The target is acyl carrier protein from Alphaproteobacteria: MNMDTVSERMSRVMAAKMQVAPDRITSSARLDELGATSIDMVETIMALEDEFKVEIPDAAAEKFHTVGDVEAFLSSRERMKRESSETAPGPNLAR

The starting binder is a nanobody, numbered sequentially along its chain: EVQLVESGGGVVQPGGSLRLSCVASRIDVSARLIAWYRQTPGNQRDWLATIGSWGRLRYADSVKGRFTVSRDNAKNTVYLQMNSLRPEDTALYYCRDIINGYWGQGTLVTVSS

Computed backbone of the complex, before any changes:
Amino acid sequence: MNMDTVSERMSRVMAAKMQVAPDRITSSARLDELGATSIDMVETIMALEDEFKVEIPDAAAEKFHTVGDVEAFLSSRERMKRESSETAPGPNLAR
Amino acid sequence: EVQLVESGGGVVQPGGSLRLSCVASRIDVSARLIAWYRQTPGNQRDWLATIGSWGRLRYADSVKGRFTVSRDNAKNTVYLQMNSLRPEDTALYYCRDIINGYWGQGTLVTVSS
Repeated sequence: MNMDTVSERMSRVMAAKMQVAPDRITSSARLDELGATSIDMVETIMALEDEFKVEIPDAAAEKFHTVGDVEAFLSSRERMKRESSETAPGPNLAR
Repeated sequence: EVQLVESGGGVVQPGGSLRLSCVASRIDVSARLIAWYRQTPGNQRDWLATIGSWGRLRYADSVKGRFTVSRDNAKNTVYLQMNSLRPEDTALYYCRDIINGYWGQGTLVTVSS
């Protein structure tokens, strides 16, 4: 069982790919101020997709300005995954 | 040590096709996030295509529809199929294990008449 929060997992990936100290990765930190090159940012997005097993569309990634934006996106996708996995095959849900 | 070895580069006419191979040792590509890049002299390496550990595929707009990335787990190899090649595709092509930061040594593709 993975006990790490979304924030902890996200921060580990970002620190590694952007080569910054973990304490620089705060919710309000701006992505463009963390010093990431365009290649670092592309790889960070792909590494996050792989870590969380989610798709991050280019349109969503274009809206990321702070670490908090990324965290909110990942948290929302993790919630959707939990909701999907809780649905048994065949329940007759109106939705 | 972990090694990634690219091969399959060569000289091809515009409109032609090549398949590049990235053979891995000491790691299992089935569990890895592997990407293809290319580089022309004096420029940064450009990302082209990625295959993720769970099968997620991504492509740069410049190669979408022309390049296809795939994986053969039995051969521990990731492929880049390049179709409809253009002179601007001339470059040194690399594969990379994104999580661990490993690069191959590159394979040269030249698109010229």

All structures and binding outcomes here are computational estimates, and none has been measured.

What happens when the binder's Leu33 goes to Phe, Arg56 to Thr and Ile99 to Val? Leu33 rests against target Met46, Ala47 and Asp50, Arg56 forms salt bridges with target Glu49 and Glu55, and Ile99 touches target Ala47.

Predicted affinity is far lower. No reliable pose emerges, so crowding by Phe and lost charge pairing are only possible explanations.

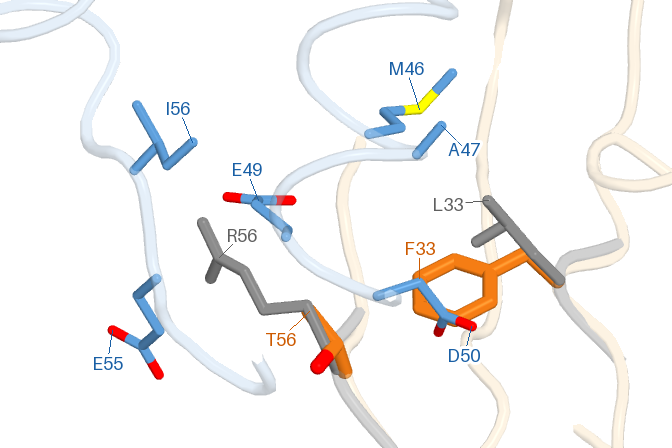
Leu33 to Phe and Arg56 to Thr on the starting pose near target Met46 and Glu55, with old side chains gray, new ones orange and target residues blue. These views use one predicted model apiece and draw its polar contacts as dashes; some don't hold up in repeat predictions, and the text doesn't count them.

How does a design with Arg96 to Glu and Ile98 to Leu fare? In CDR3, Arg96 pairs with target Glu43 near Lys17, while Ile98 touches target Glu43 and Met46 and hydrogen-bonds to Lys17 through its backbone.

Computed binding goes down. Leu98 keeps that bond but leaves Met46, and Glu96 probably repels Glu43.

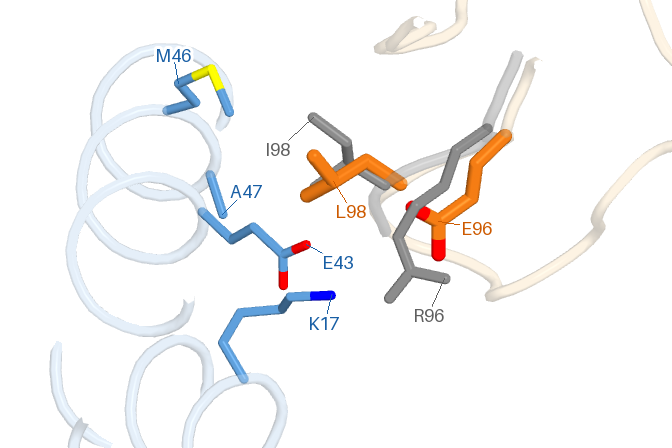
Arg96 to Glu and Ile98 to Leu beside target Lys17 and Glu43.

What about Leu33 to Met, Trp54 to Arg and Ile98 to Asp? Leu33 and Ile98 both touch target Met46. Trp54, in CDR2, covers target Asp50, Lys53 and Val54 and hydrogen-bonds to the Glu49 backbone.

The combination is predicted to be strongly deleterious. The binder cannot be placed confidently, perhaps because charges replace nonpolar packing surfaces.

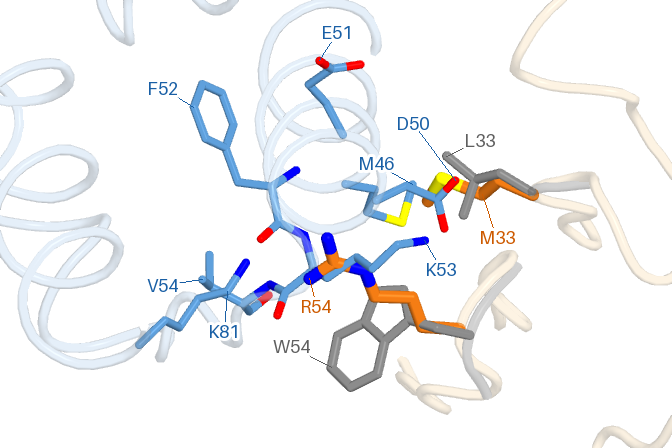
Trp54 to Arg and Leu33 to Met on the earlier pose, near target Met46 and Lys53.

What follows from Gly52 to Ser, Ser53 to Gly and Trp54 to Thr? These CDR2 neighbours all meet target Asp50: Gly52 grazes it, Ser53 hydrogen-bonds to it and Trp54 lies against it.

Computed binding drops sharply, with no dependable pose. Losing Ser53's hydroxyl and Trp54's ring may loosen the loop's grip.

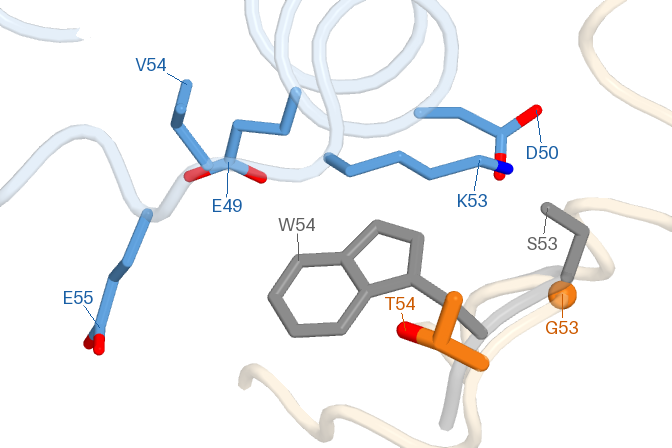
Trp54 to Thr and Ser53 to Gly near target Asp50 and Lys53.

How do Gly52 to Trp and Arg56 to Ser affect binding? Gly52 only brushes target Asp50, whereas Arg56 pairs with target Glu49 and Glu55.

They are predicted to weaken it. Trp52 reaches target Met46, Glu49 and Asp50, but Ser56 makes no lasting contact, and binder Ser53 and Trp54 lose their hydrogen bonds. The bulky ring may displace the loop.

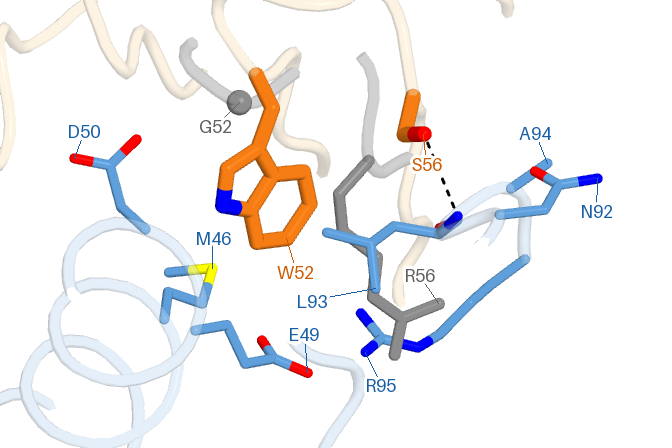
Gly52 to Trp and Arg56 to Ser with target Met46, Glu49 and Asp50.

What if Trp54 goes to Tyr, Arg56 to Tyr and Arg58 to Met? All three contact target Glu49. Arg58 forms salt bridges with it and target Asp58, touches Met46 and hydrogen-bonds to the Ile56 backbone.

Predicted affinity is much lower and the pose uncertain. Removing both positive charges probably suits this acidic patch poorly.

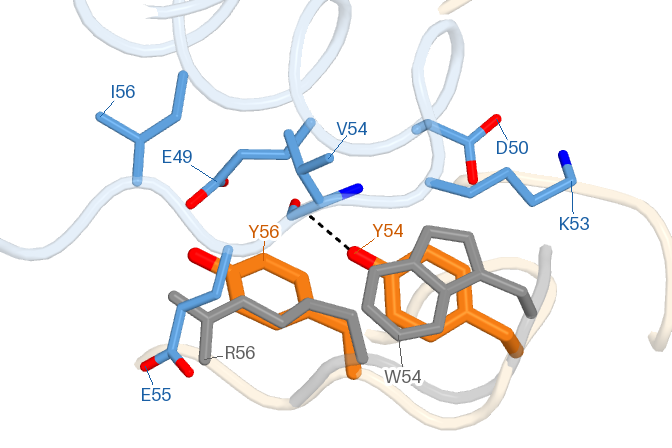
Trp54 to Tyr and Arg56 to Tyr near target Glu49 and Glu55.

What is the effect of Leu33 to Ala, Gly52 to Ser and Trp54 to Asn? The original residues cluster around target Asp50, with Leu33 contributed by CDR1.

The edits are predicted to be deleterious. Ala33 and Ser52 hold no steady contact, Asn54 merely grazes target Glu55, and binder Ser53 loses its backbone bond to Asp50. Smaller side chains at 33 and 54 likely leave gaps.

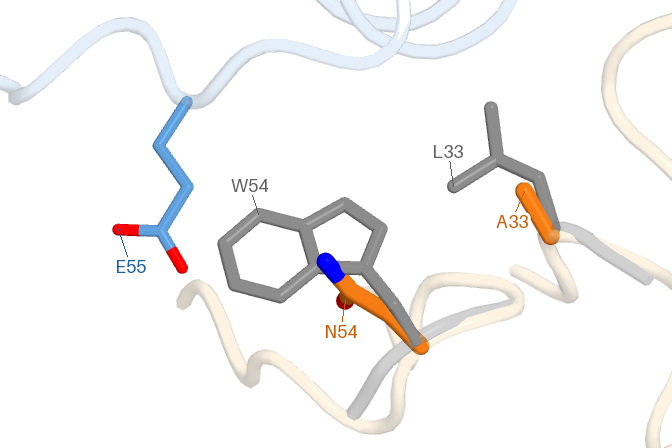
Trp54 to Asn and Leu33 to Ala with target Glu55, the old binder overlaid on the new pose.

Where do Leu33 to Ile and Arg58 to Leu take the design? Both old residues touch target Met46, and Arg58 also pairs with target Glu49 and Asp58.

Computed binding falls steeply, and no trustworthy pose is found. Leucine cannot form salt bridges, though isoleucine's different branching could also matter.

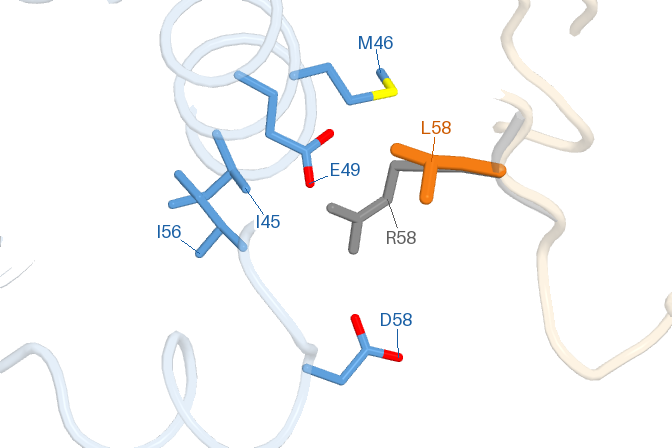
Arg58 to Leu on the earlier pose, near target Glu49 and Asp58.

What comes of Trp54 to Asp, Arg58 to Val and Ile98 to Pro? Trp54 and Arg58 engage target Glu49, and Ile98's backbone bonds to target Lys17.

This set is predicted to weaken binding greatly. The pose is unresolved, but a more negative CDR2 plausibly repels the acidic surface, and proline may distort CDR3.

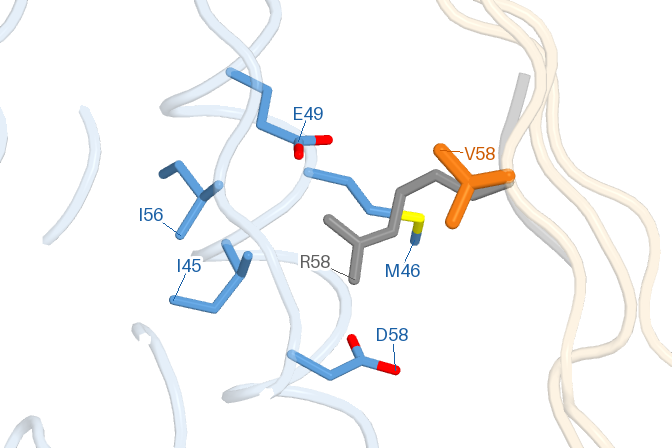
Arg58 to Val on the earlier pose, near target Met46 and Glu49.

How does binding respond to Ala31 to Leu, Gly52 to Ser and Trp54 to Leu? Ala31 has no stable contact, Gly52 skims target Asp50, and Trp54 spans target Asp50, Lys53 and Val54.

Predicted affinity is far lower. Leu31 and Ser52 add nothing, Leu54 touches only Lys53, and binder Arg56 loses its salt bridges. Despite new hydrogen bonds nearby, CDR2 seems less well seated.

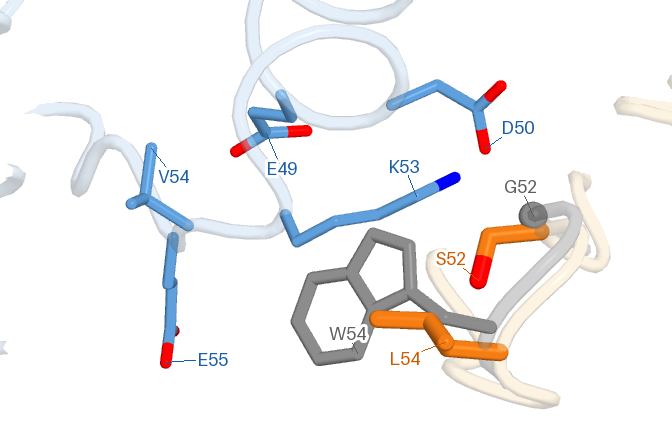
Trp54 to Leu and Gly52 to Ser near target Asp50 and Lys53.

What do Leu33 to Pro, Trp54 to Arg and Asn100 to Arg do? Leu33 sits on the target's Met46 helix and Trp54 reaches the following loop, while Asn100 has no regular partner.

Computed binding goes down substantially. Pro33 touches only target Asp50, Arg54 touches target Lys53 and bonds to its backbone, and Arg100 stays free. Reduced packing on Met46, which binder Arg58 also leaves, may contribute.

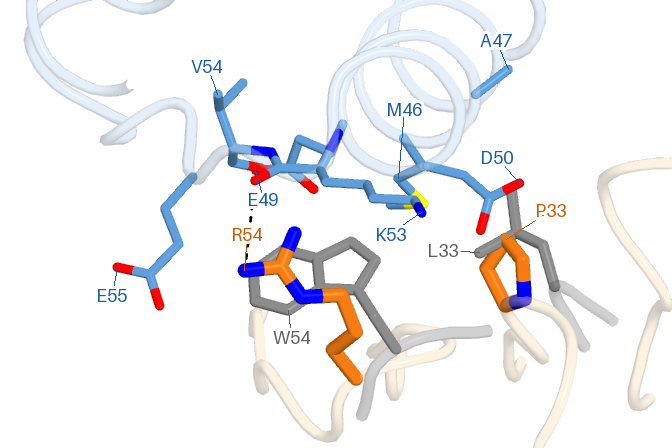
Trp54 to Arg and Leu33 to Pro near target Met46, Asp50 and Lys53.

What results from Gly52 to Leu, Arg56 to Leu and Arg58 to Lys? Gly52 hardly reaches target Asp50, and between them the arginines pair with target Glu49, Glu55 and Asp58.

Predicted affinity is higher, and this design replaces the start as the parent sequence. Leu52 lies against Glu49 and Asp50, Leu56 touches Glu55, and Lys58 keeps the Glu49 salt bridge. Added packing may outweigh the lost charge pairs, though no edit is tested alone.

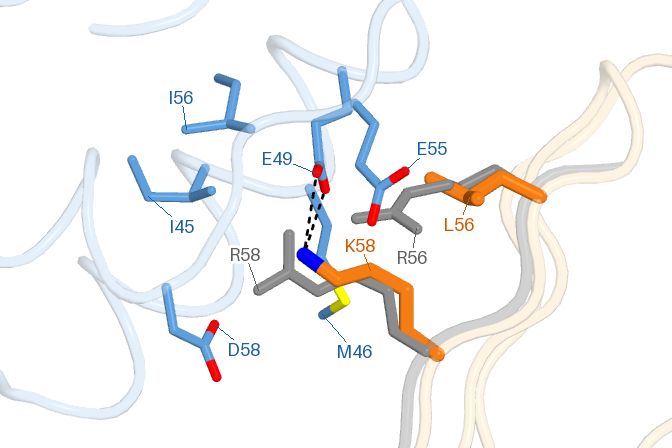
Arg58 to Lys and Arg56 to Leu near target Glu49, Glu55 and Asp58.

How do Thr50 to Met and Lys58 to Asn compare with this parent sequence? Thr50 touches target Met46, and Lys58 pairs with target Glu49.

They are predicted to be highly deleterious, leaving no credible pose. Asparagine lacks the charge, and methionine may be too large for position 50.

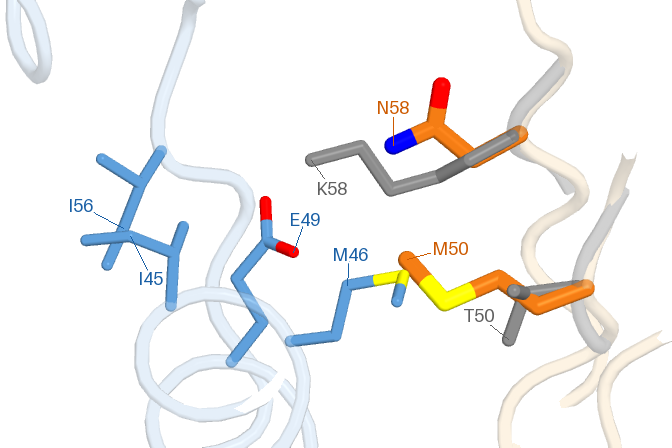
Lys58 to Asn and Thr50 to Met on the parent's pose, near target Met46 and Glu49.

What if Leu52 returns to Gly, alongside Leu57 to Ile and Asn100 to Arg? Of these, only Leu52 steadily touches the target, at Glu49 and Asp50.

Computed binding goes down. Gly52 just brushes Asp50, while Ile57 and Arg100 remain out of contact. This suggests that Leu52's packing is useful, although neighbouring contacts also shift.

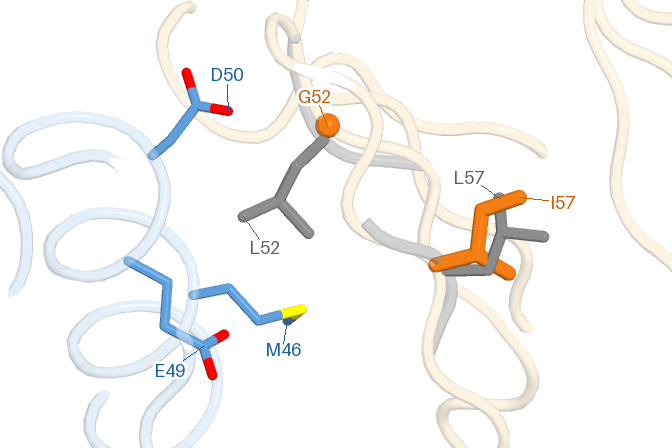
Leu52 to Gly and Leu57 to Ile with target Glu49 and Asp50.

What about Leu33 to Tyr, Ser53 to Asp and Ile98 to Met? Leu33 rests on the target helix, Ser53 hydrogen-bonds to its Asp50, and Ile98 contacts target Lys17 and Glu43.

Predicted affinity is much lower. Without a reliable pose, repulsion between Asp53 and target Asp50, or crowding by tyrosine, remains conjecture.

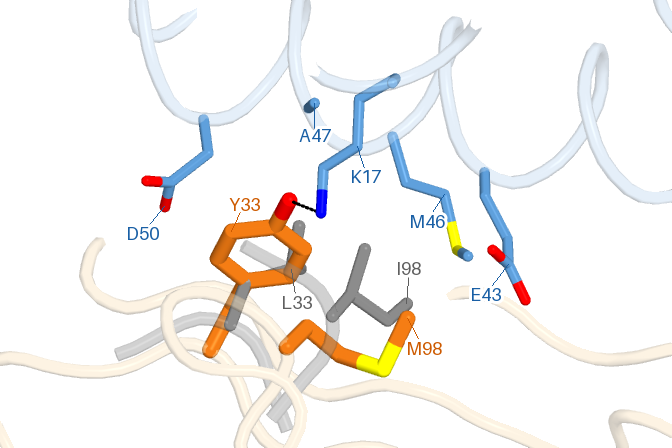
Leu33 to Tyr and Ile98 to Met near target Glu43, Met46 and Asp50.

How does a design with Thr50 to Ala and Arg96 to Gly fare? Thr50 touches target Met46, and Arg96 pairs with target Glu43 but lies near the target's positive Lys17.

The pair is predicted to strengthen binding and is kept. Ala50 still touches Met46, and Gly96 makes no steady contact. Binder Arg45 now pairs with Glu43 and joins binder Tyr37 against target Ile39. Removing Arg96 may ease repulsion and let the framework approach, though Ala50 could contribute.

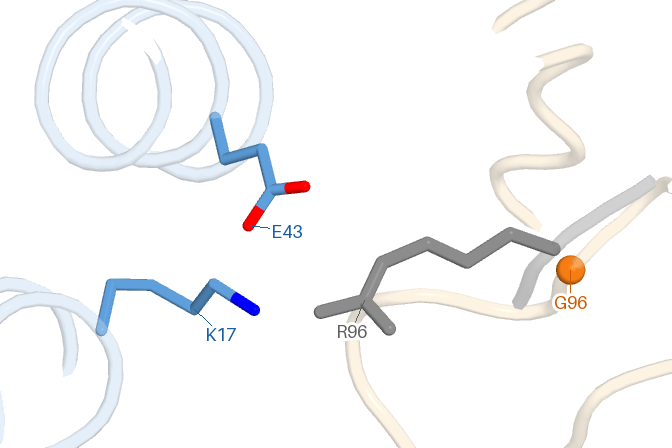
Arg96 to Gly near target Lys17 and Glu43.

This is the best design overall, with a confidently modelled interface and far higher predicted affinity than the start. It carries Thr50 to Ala, Gly52 to Leu, Arg56 to Leu, Arg58 to Lys and Arg96 to Gly: EVQLVESGGGVVQPGGSLRLSCVASRIDVSARLIAWYRQTPGNQRDWLAAILSWGLLKYADSVKGRFTVSRDNAKNTVYLQMNSLRPEDTALYYCGDIINGYWGQGTLVTVSS

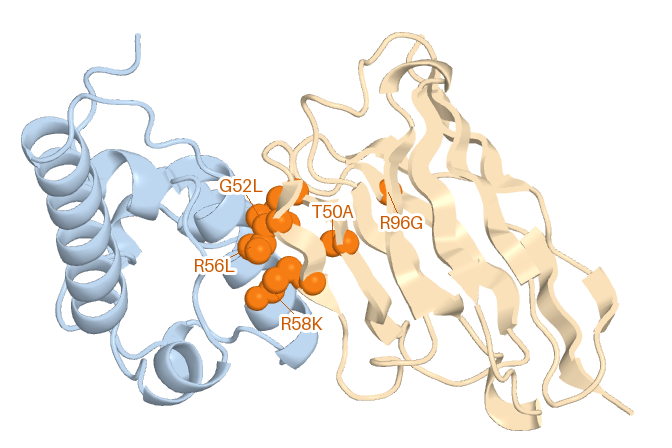
The final complex, with the target pale blue, the binder pale orange and changed side chains as orange spheres.

The predictions favor a binder that surrounds target Met46 with nonpolar side chains: Leu33, framework Trp47 and a small residue at 50. In CDR2 they favor leucine at 52, Ser53 hydrogen-bonding to target Asp50, Trp54 over target Lys53 and Val54, and a positive residue at 58 facing target Glu49, while 56 can be leucine. Target Glu43 is met by binder Tyr37, Arg45 and Ile98, so position 96 can be glycine.

Because the edits come in groups, the warnings are tentative. The predictions disfavor replacing Leu33 or Trp54, removing the charge at 58, enlarging the side chain at 50, and adding acidic residues opposite this already acidic surface.